# Recognition of an Arthrobacter PIN domain-containing protein by a minibinder

Target, a PIN domain-containing protein from Arthrobacter: MSGPAGLLLDTPVLAEVRSGSPDPAVVGFLRSRSHLRVFVSALTVGEFESAAPGWLKELSQRFAGNILPVDHEVAMLWRTLPVSAAEGPRDSHRSWLAATAIHCNLTVVTPEPEAFVAYGAHAVSPFTEFG

Starting minibinder: SEEAIEKLKKISLKLLEDNPDNFIDIAEKIVKILEKIFADKPWFNDVFKKIKKLLEKAKKTKSEKEKEKYRKEVIKLIRRSIEGYLYWNYHLQN

Predicted starting complex, target first:
Amino acid sequence: MSGPAGLLLDTPVLAEVRSGSPDPAVVGFLRSRSHLRVFVSALTVGEFESAAPGWLKELSQRFAGNILPVDHEVAMLWRTLPVSAAEGPRDSHRSWLAATAIHCNLTVVTPEPEAFVAYGAHAVSPFTEFG
Amino acid sequence: SEEAIEKLKKISLKLLEDNPDNFIDIAEKIVKILEKIFADKPWFNDVFKKIKKLLEKAKKTKSEKEKEKYRKEVIKLIRRSIEGYLYWNYHLQN
Repeated sequence: MSGPAGLLLDTPVLAEVRSGSPDPAVVGFLRSRSHLRVFVSALTVGEFESAAPGWLKELSQRFAGNILPVDHEVAMLWRTLPVSAAEGPRDSHRSWLAATAIHCNLTVVTPEPEAFVAYGAHAVSPFTEFG
Repeated sequence: SEEAIEKLKKISLKLLEDNPDNFIDIAEKIVKILEKIFADKPWFNDVFKKIKKLLEKAKKTKSEKEKEKYRKEVIKLIRRSIEGYLYWNYHLQN
């Protein structure tokens, strides 16, 4: 319980580090935590339409066993998430990512951590006011 | 190697910063080097198109203010591209 086992990248953060000129705040945040393992959800992998040639192969090689499935255990946890914690309808992407993070004891890296905290997940923004 | 790319970053940025009158030629040469390094990762290539467009604008403008603005943006994009490459290839936990 001393801390999270690693980081789970929300789609916008993965897109940022993939880009040709990523925001230095994001790169700096992640590089300073290079001792932590970095994970992505299989759902996040599926969201990358129109990927450049070789992207899916590169993603699979880079993340390897750190691409997390949406399995039965995650689904059972997902059903327990607070529905009323979010204003309005449950966000399917964020709620599934939150369930994955809680199940795997990961911190979600996202531009909007409050949405994940509302589901009971640990979350942090790599973007800073001064970064 | 990571060390070689770190050295490339330092040298590239110093050359661009210390030689404002020649930055277009220097930047074009740096981009060619980076294109070879990034050749197997085409998802990074959009930055090189953006840099080349800025360099063309810098060639055409007569305004020294605009040329300096383009130079600063080119330096920023080169720095960010190399730092992103370093993270993706050497610091992203596999």

All structures and binding effects described here are computed predictions rather than measurements.

## Helix 4 and the terminal loop

The first variant combines p.Trp88Met and p.Asn89Glu. Binder Trp88 lies against target Leu14, Val17, Trp55, Glu58 and Arg62 and hydrogen-bonds to Glu58; binder Asn89 hydrogen-bonds to Arg62. Predicted engagement persists about unchanged relative to the parent sequence, the best design so far, which is retained. Met88 keeps only target Trp55 and a backbone hydrogen bond with Arg62, while Glu89 approaches the like-charged target Glu58. The contacts do not explain this tolerance.

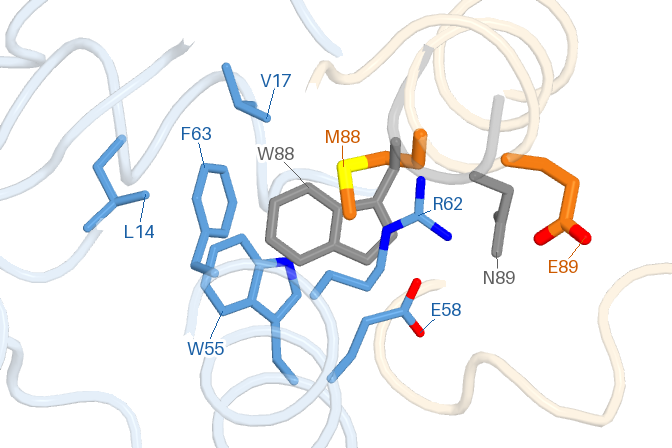
Mutations p.Trp88Met and p.Asn89Glu near target Trp55, Glu58 and Arg62, with old side chains gray, new ones orange and target residues blue. Throughout, dashed lines are the polar contacts of just the one model drawn; the description keeps to bonds found in a majority of the models.

The p.Leu92Val mutation shortens a loop residue resting on target Val38, Arg62 and Phe63. It compromises predicted affinity and is discarded. Valine no longer reaches target Val38, probably leaving this nonpolar patch underfilled.

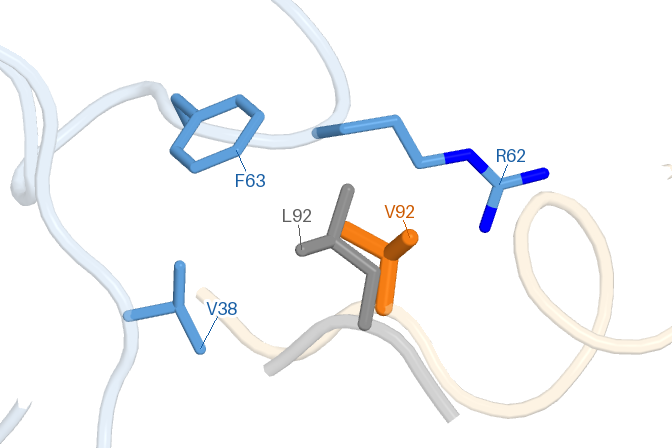
Mutation p.Leu92Val with target Val38, Arg62 and Phe63.

## Around the target's Ser19–Pro22 loop

In helix 3, p.Val47Tyr replaces a side chain touching target Gly20 and Ser21. Modelled association is strongly disfavored relative to the parent sequence, which stays. No reliable bound arrangement emerges; an aromatic ring plausibly lacks room so close to the target's backbone.

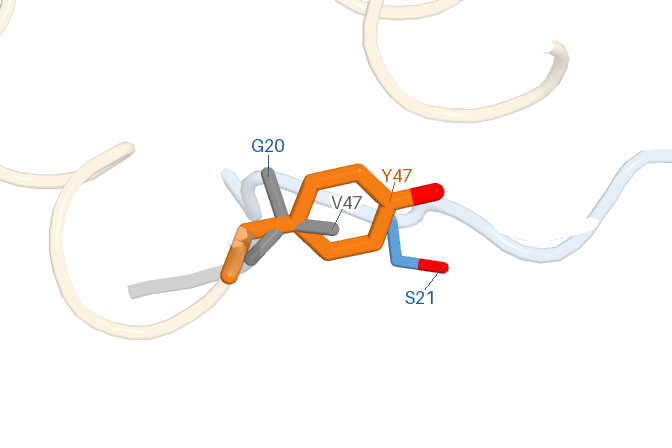
Mutation p.Val47Tyr with target Gly20 and Ser21.

In helix 4, p.Glu83Asp trims a residue that only grazes target Val27. Predicted engagement intensifies, and this variant becomes the parent sequence. Asp83 is equally peripheral, and although binder Gln93 gains contact with target Arg62, the contacts offer no clear explanation.

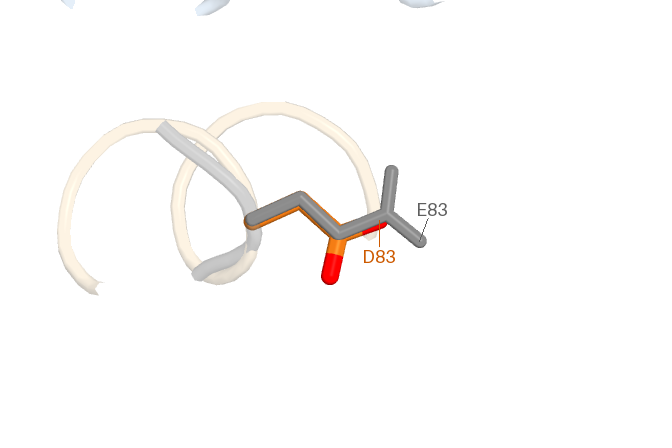
Mutation p.Glu83Asp, with no target residue close enough to draw.

The p.Phe44Lys mutation removes a helix 3 ring lying across target Arg18, Ser19 and Gly20. It boosts predicted affinity and is carried forward. Lys44 still rests on target Ser19 and Gly20, and hydrogen-bonds to the backbone of Val17, Arg18 and Ser19. A target helix ends here, and its exposed carbonyls probably suit an ammonium group better than a ring that cannot donate conventional hydrogen bonds.

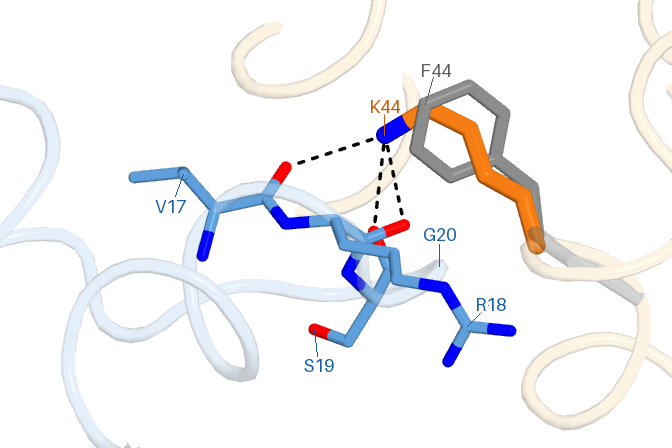
Mutation p.Phe44Lys with target Val17, Arg18, Ser19 and Gly20.

## Helix 3 and its surroundings

The next variant pairs p.Phe38Leu with p.Trp43Asn. Binder Phe38, in helix 2, brushes target Gly20, whereas Trp43, in helix 3, spans target Arg18, Ala52, Gly54, Trp55 and Glu58. Predicted association is strongly disfavored, and the pair is dropped. Leu38 has no lasting contact, Asn43 merely skims target Arg18 and Gly20, and binder Lys44 loses its backbone hydrogen bonds. Loss of the broad indole is the likelier cause, although the mutations are not separated.

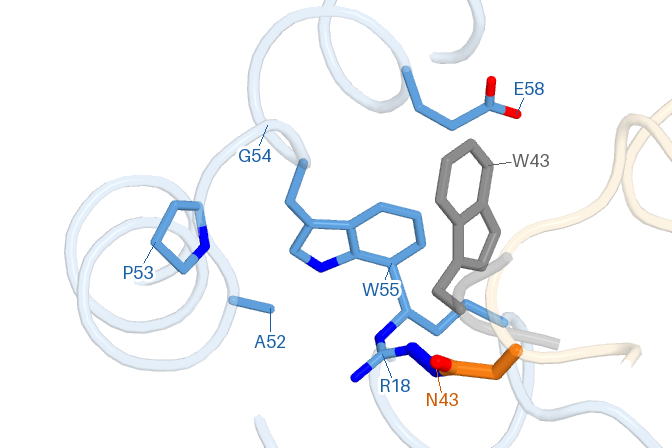
Mutation p.Trp43Asn with target Arg18, Ala52, Gly54, Trp55 and Glu58.

Mutations p.Glu6Met and p.Pro42Asp alter a helix 1 residue with no persistent contact in the current parent sequence and a helix 3 residue grazing target Pro53. Modelled engagement wanes, so neither is kept. Met6 remains uninvolved and Asp42 just reaches target Arg18. Binder Lys41 loses its salt bridge to target Glu58, and Trp43 slips off target Ala52 and Gly54. Proline may help position the start of helix 3.

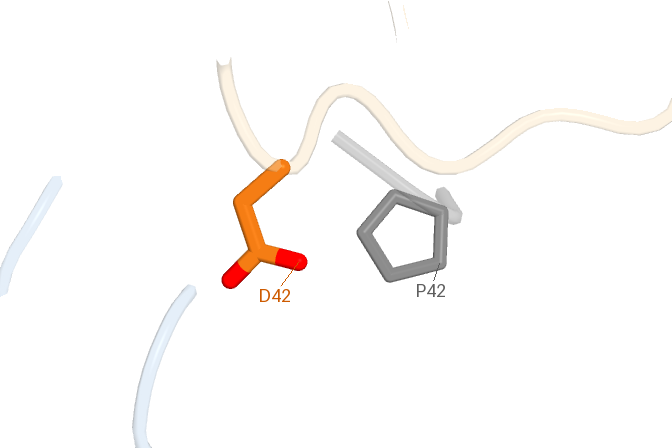
Mutation p.Pro42Asp, with the old binder laid onto the new pose and no target residue close enough to draw.

Mutations p.Phe38Thr and p.Ser81His change residues in helices 2 and 4 that lightly touch target Gly20 and, for Ser81, Ser21. Together they roughly spare predicted affinity, and the parent sequence stands. Thr38 makes no steady contact, while His81 hydrogen-bonds to the backbone of target Gly20. Gains may be offset by losses, such as that between binder Tyr87 and target Val27.

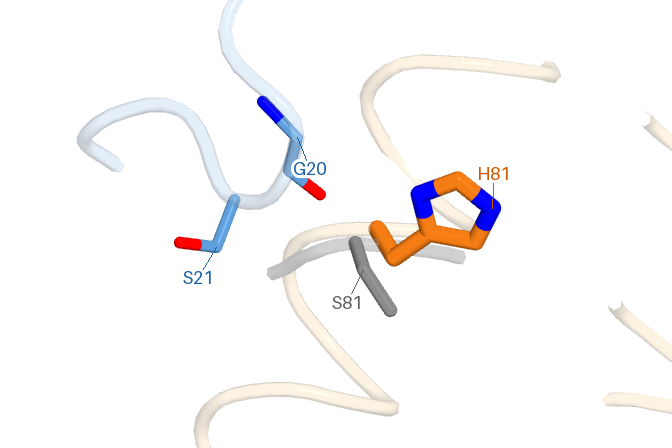
Mutation p.Ser81His with target Gly20 and Ser21.

## The C-terminal region and target Val38, Arg62 and Phe63

Mutations p.Arg80Gln and p.Gln93Asn come together. Binder Arg80, in helix 4, lies against target Ser21 and Pro24; Gln93, in the terminal loop, brushes target Arg62 and Phe63. Predicted association is favored, making this the new parent sequence. Gln80 keeps the same partners, while Asn93 touches target Val38 and hydrogen-bonds to the backbone of Val38 and Arg62. Binder Glu6 also regains a salt bridge with target Arg31, present in the starting design. The shorter amide may fit the backbone better, and removing a positive charge may suit this arginine-rich surface, but neither effect is isolated.

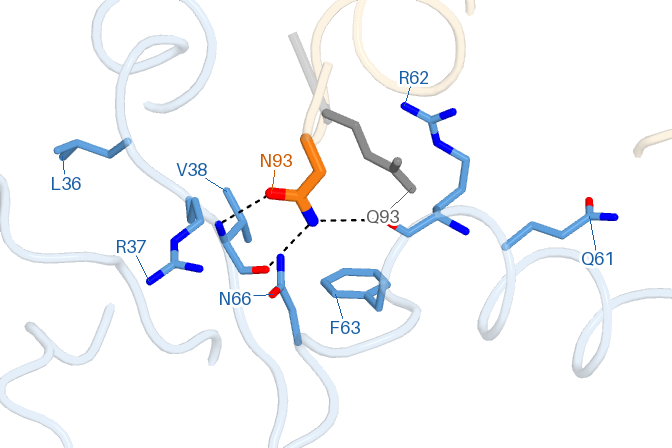
Mutation p.Gln93Asn with target residues including Val38, Arg62 and Phe63.

The p.Leu92Tyr mutation enlarges a residue that now contacts target Val38 and Phe63 and makes a backbone hydrogen bond with Arg62. Predicted engagement wanes sharply, and leucine stays. Tyr92 reaches target Val17 and keeps Arg62 and Phe63, but both it and binder Asn93 lose their packing against Val38. With valine apparently too short and tyrosine too bulky, the site seems selective for shape.

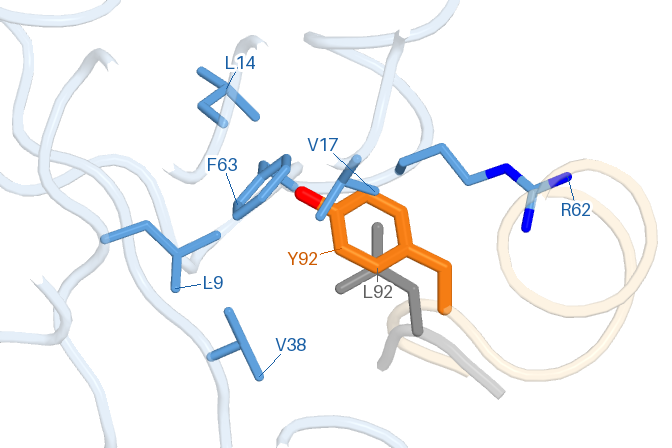
Mutation p.Leu92Tyr with target Val17, Val38, Arg62 and Phe63.

Another variant joins p.His91Asp to p.Leu92Trp. Binder His91, ending helix 4, rests on and hydrogen-bonds to target Arg31, while Leu92 occupies the patch just described. The pair severely compromises predicted affinity and is discarded. Asp91 forms a salt bridge with target Arg31 as binder Glu6 loses its own. Trp92 touches target Val38 and Phe63, but its backbone bond with Arg62 is gone and binder Asn93 leaves Val38. Crowding would match the tyrosine result, though Asp91 may contribute.

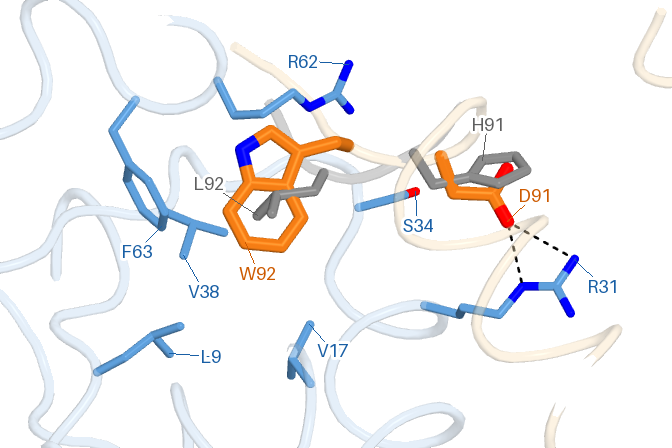
Mutations p.His91Asp and p.Leu92Trp with target Arg31, Val38, Arg62 and Phe63.

## The surfaces around target Glu58 and Arg31

The p.Trp43Gln mutation alone replaces the indole covering target Arg18, Ala52, Gly54, Trp55 and Glu58. Modelled association is disfavored, so tryptophan remains. Gln43 retains only target Arg18. Like asparagine, it probably offers too little surface to cover this site.

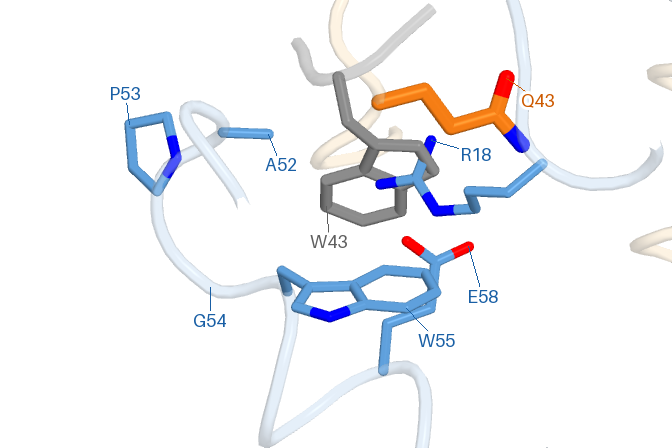
Mutation p.Trp43Gln with target Arg18, Ala52, Gly54, Trp55 and Glu58.

In helix 4, p.Tyr87Arg replaces a ring nestled against target Val27, Leu30 and Arg31. Predicted engagement falls steeply, and the mutation is rejected. The binder cannot be placed with confidence; a positive charge on a nonpolar patch beside target Arg31 is a likely mismatch.

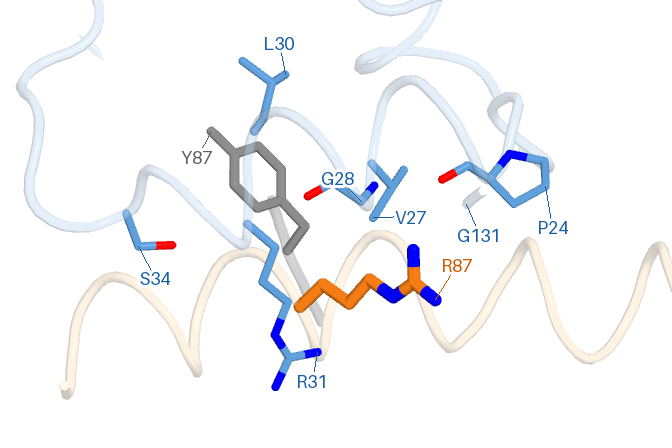
Mutation p.Tyr87Arg, laid onto the earlier design's pose, with target Val27, Leu30 and Arg31.

Mutations p.Lys41Arg and p.Leu86Glu affect a loop residue salt-bridged to target Glu58 and a helix 4 residue skimming target Arg31. They greatly compromise predicted affinity and are not retained. No dependable complex is modelled, leaving the cause unresolved. Arginine preserves the charge, whereas glutamate in place of leucine might disturb the binder's own packing.

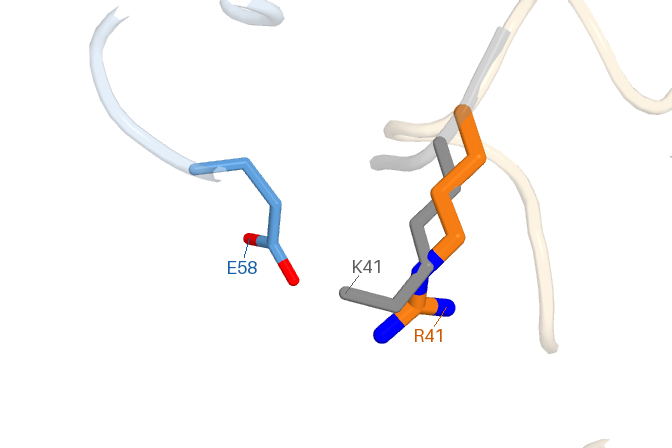
Mutation p.Lys41Arg, laid onto the earlier design's pose, with target Glu58.

The p.Tyr87Leu mutation puts an aliphatic group where the ring meets target Val27, Leu30 and Arg31. Predicted association is about on par with the parent sequence, which is kept. Leu87 maintains those contacts and adds target Val17, although binder His91 loses its hydrogen bond to Arg31. Nonpolar bulk appears to matter more here than aromaticity.

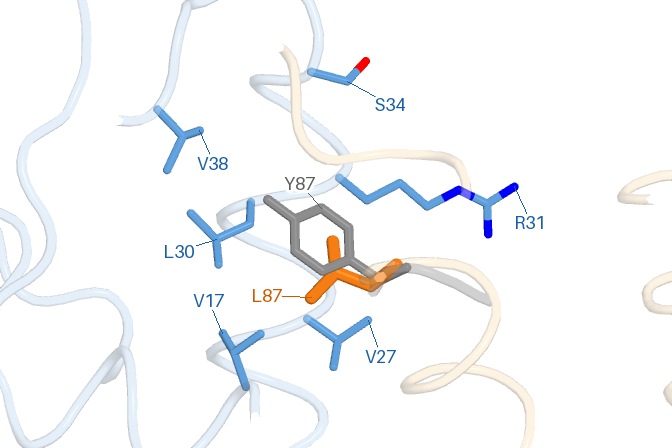
Mutation p.Tyr87Leu with target Val17, Val27, Leu30 and Arg31.

The p.Lys41His mutation replaces the loop lysine paired with target Glu58. Modelled engagement persists essentially unchanged, and the mutation is not adopted. His41 only brushes target Glu58, suggesting that the salt bridge adds little, as is common for ion pairs exposed to water.

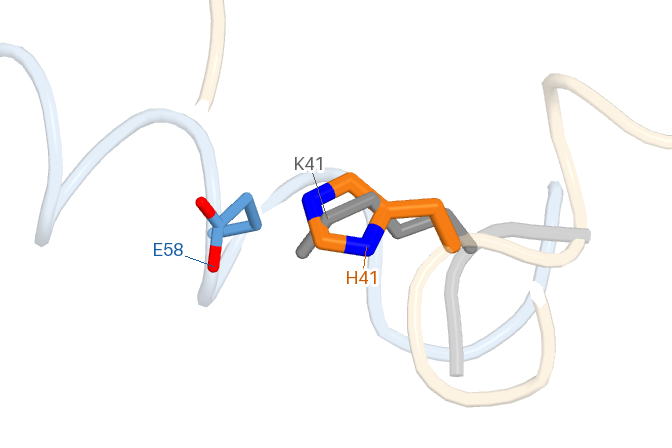
Mutation p.Lys41His with target Glu58.

Mutations p.Asp83Leu and p.Leu92Glu exchange charged and nonpolar character. Binder Asp83 grazes target Val27, and Leu92 contacts target Val38, Arg62 and Phe63. The combination severely compromises predicted affinity and is dropped. No trustworthy binding geometry results. Burying a carboxylate against target Val38 and Phe63 is probably costly, though a role for Leu83 cannot be excluded.

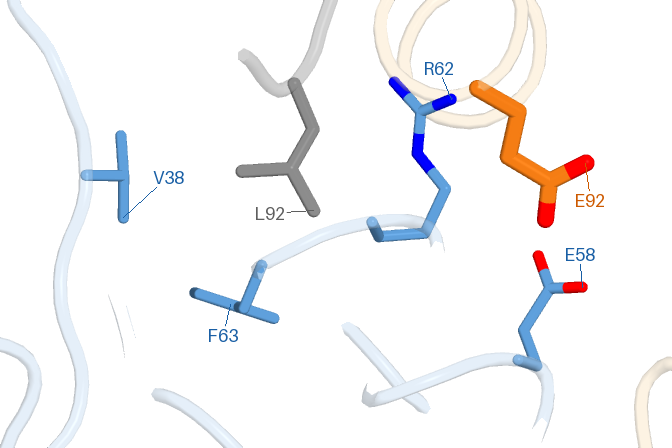
Mutation p.Leu92Glu, laid onto the earlier design's pose, with target Val38, Glu58, Arg62 and Phe63.

Mutations p.Pro42Glu and p.Tyr87Val replace the proline near target Pro53 and the ring on target Val27, Leu30 and Arg31. Predicted association is strongly disfavored, and the parent sequence stands. Glu42 touches target Ala52 and hydrogen-bonds to the Gly54 backbone, and Val87 keeps the tyrosine's partners. However, binder Lys44 and Asn93 lose hydrogen bonds to the backbone of target Val17 and Val38, respectively. Either the missing proline or the smaller, β-branched valine, a poor helix former, could shift the fit.

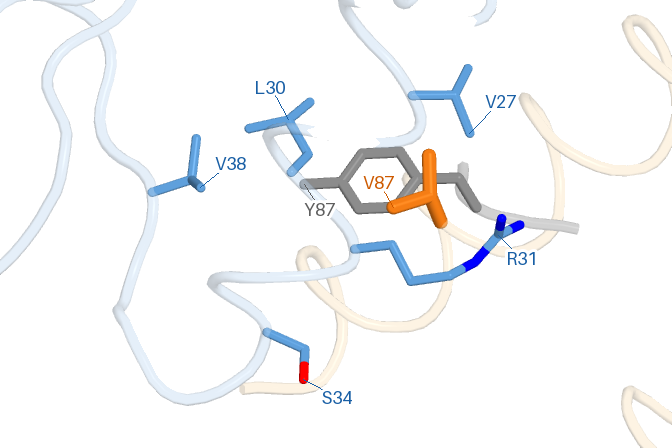
Mutation p.Tyr87Val with target Val27, Leu30 and Arg31.

## What the target favors

The best design carries p.Phe44Lys, p.Arg80Gln, p.Glu83Asp and p.Gln93Asn. It is predicted to bind far better than the starting design, with a confidently modelled interface.

Final sequence: SEEAIEKLKKISLKLLEDNPDNFIDIAEKIVKILEKIFADKPWKNDVFKKIKKLLEKAKKTKSEKEKEKYRKEVIKLIRQSIDGYLYWNYHLNN

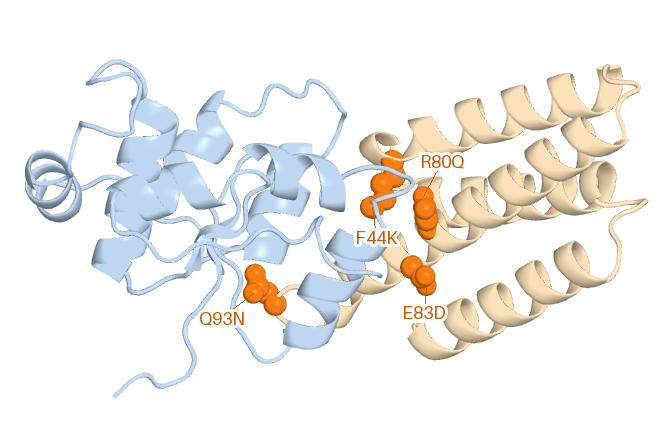
The final complex, with the target pale blue, the binder pale orange and side chains that differ from the start as orange spheres.

The predictions favor nonpolar side chains matched in size to their sites: a broad tryptophan at binder position 43 between target Arg18 and Trp55, a compact valine at 47 against target Gly20 and Ser21, tyrosine or leucine at 87 on target Val27 and Leu30, and leucine at 92 on target Val38 and Phe63. Exposed target backbone favors hydrogen-bond donors, namely binder Lys44 at target Val17–Ser19 and probably Asn93, introduced with Gln80, at target Val38 and Arg62. Binder Asp83 is preferred to glutamate for unclear reasons. Binder Trp88 makes extensive contacts, yet its replacement alongside Asn89 is tolerated, as is histidine at 41.

The predictions argue against tyrosine at binder position 47, amides at 43, arginine at 87, and shrinking or enlarging Leu92. Less certainly, because the evidence comes from paired mutations, they also discourage a charge at 92 and replacing Pro42 with an acidic residue.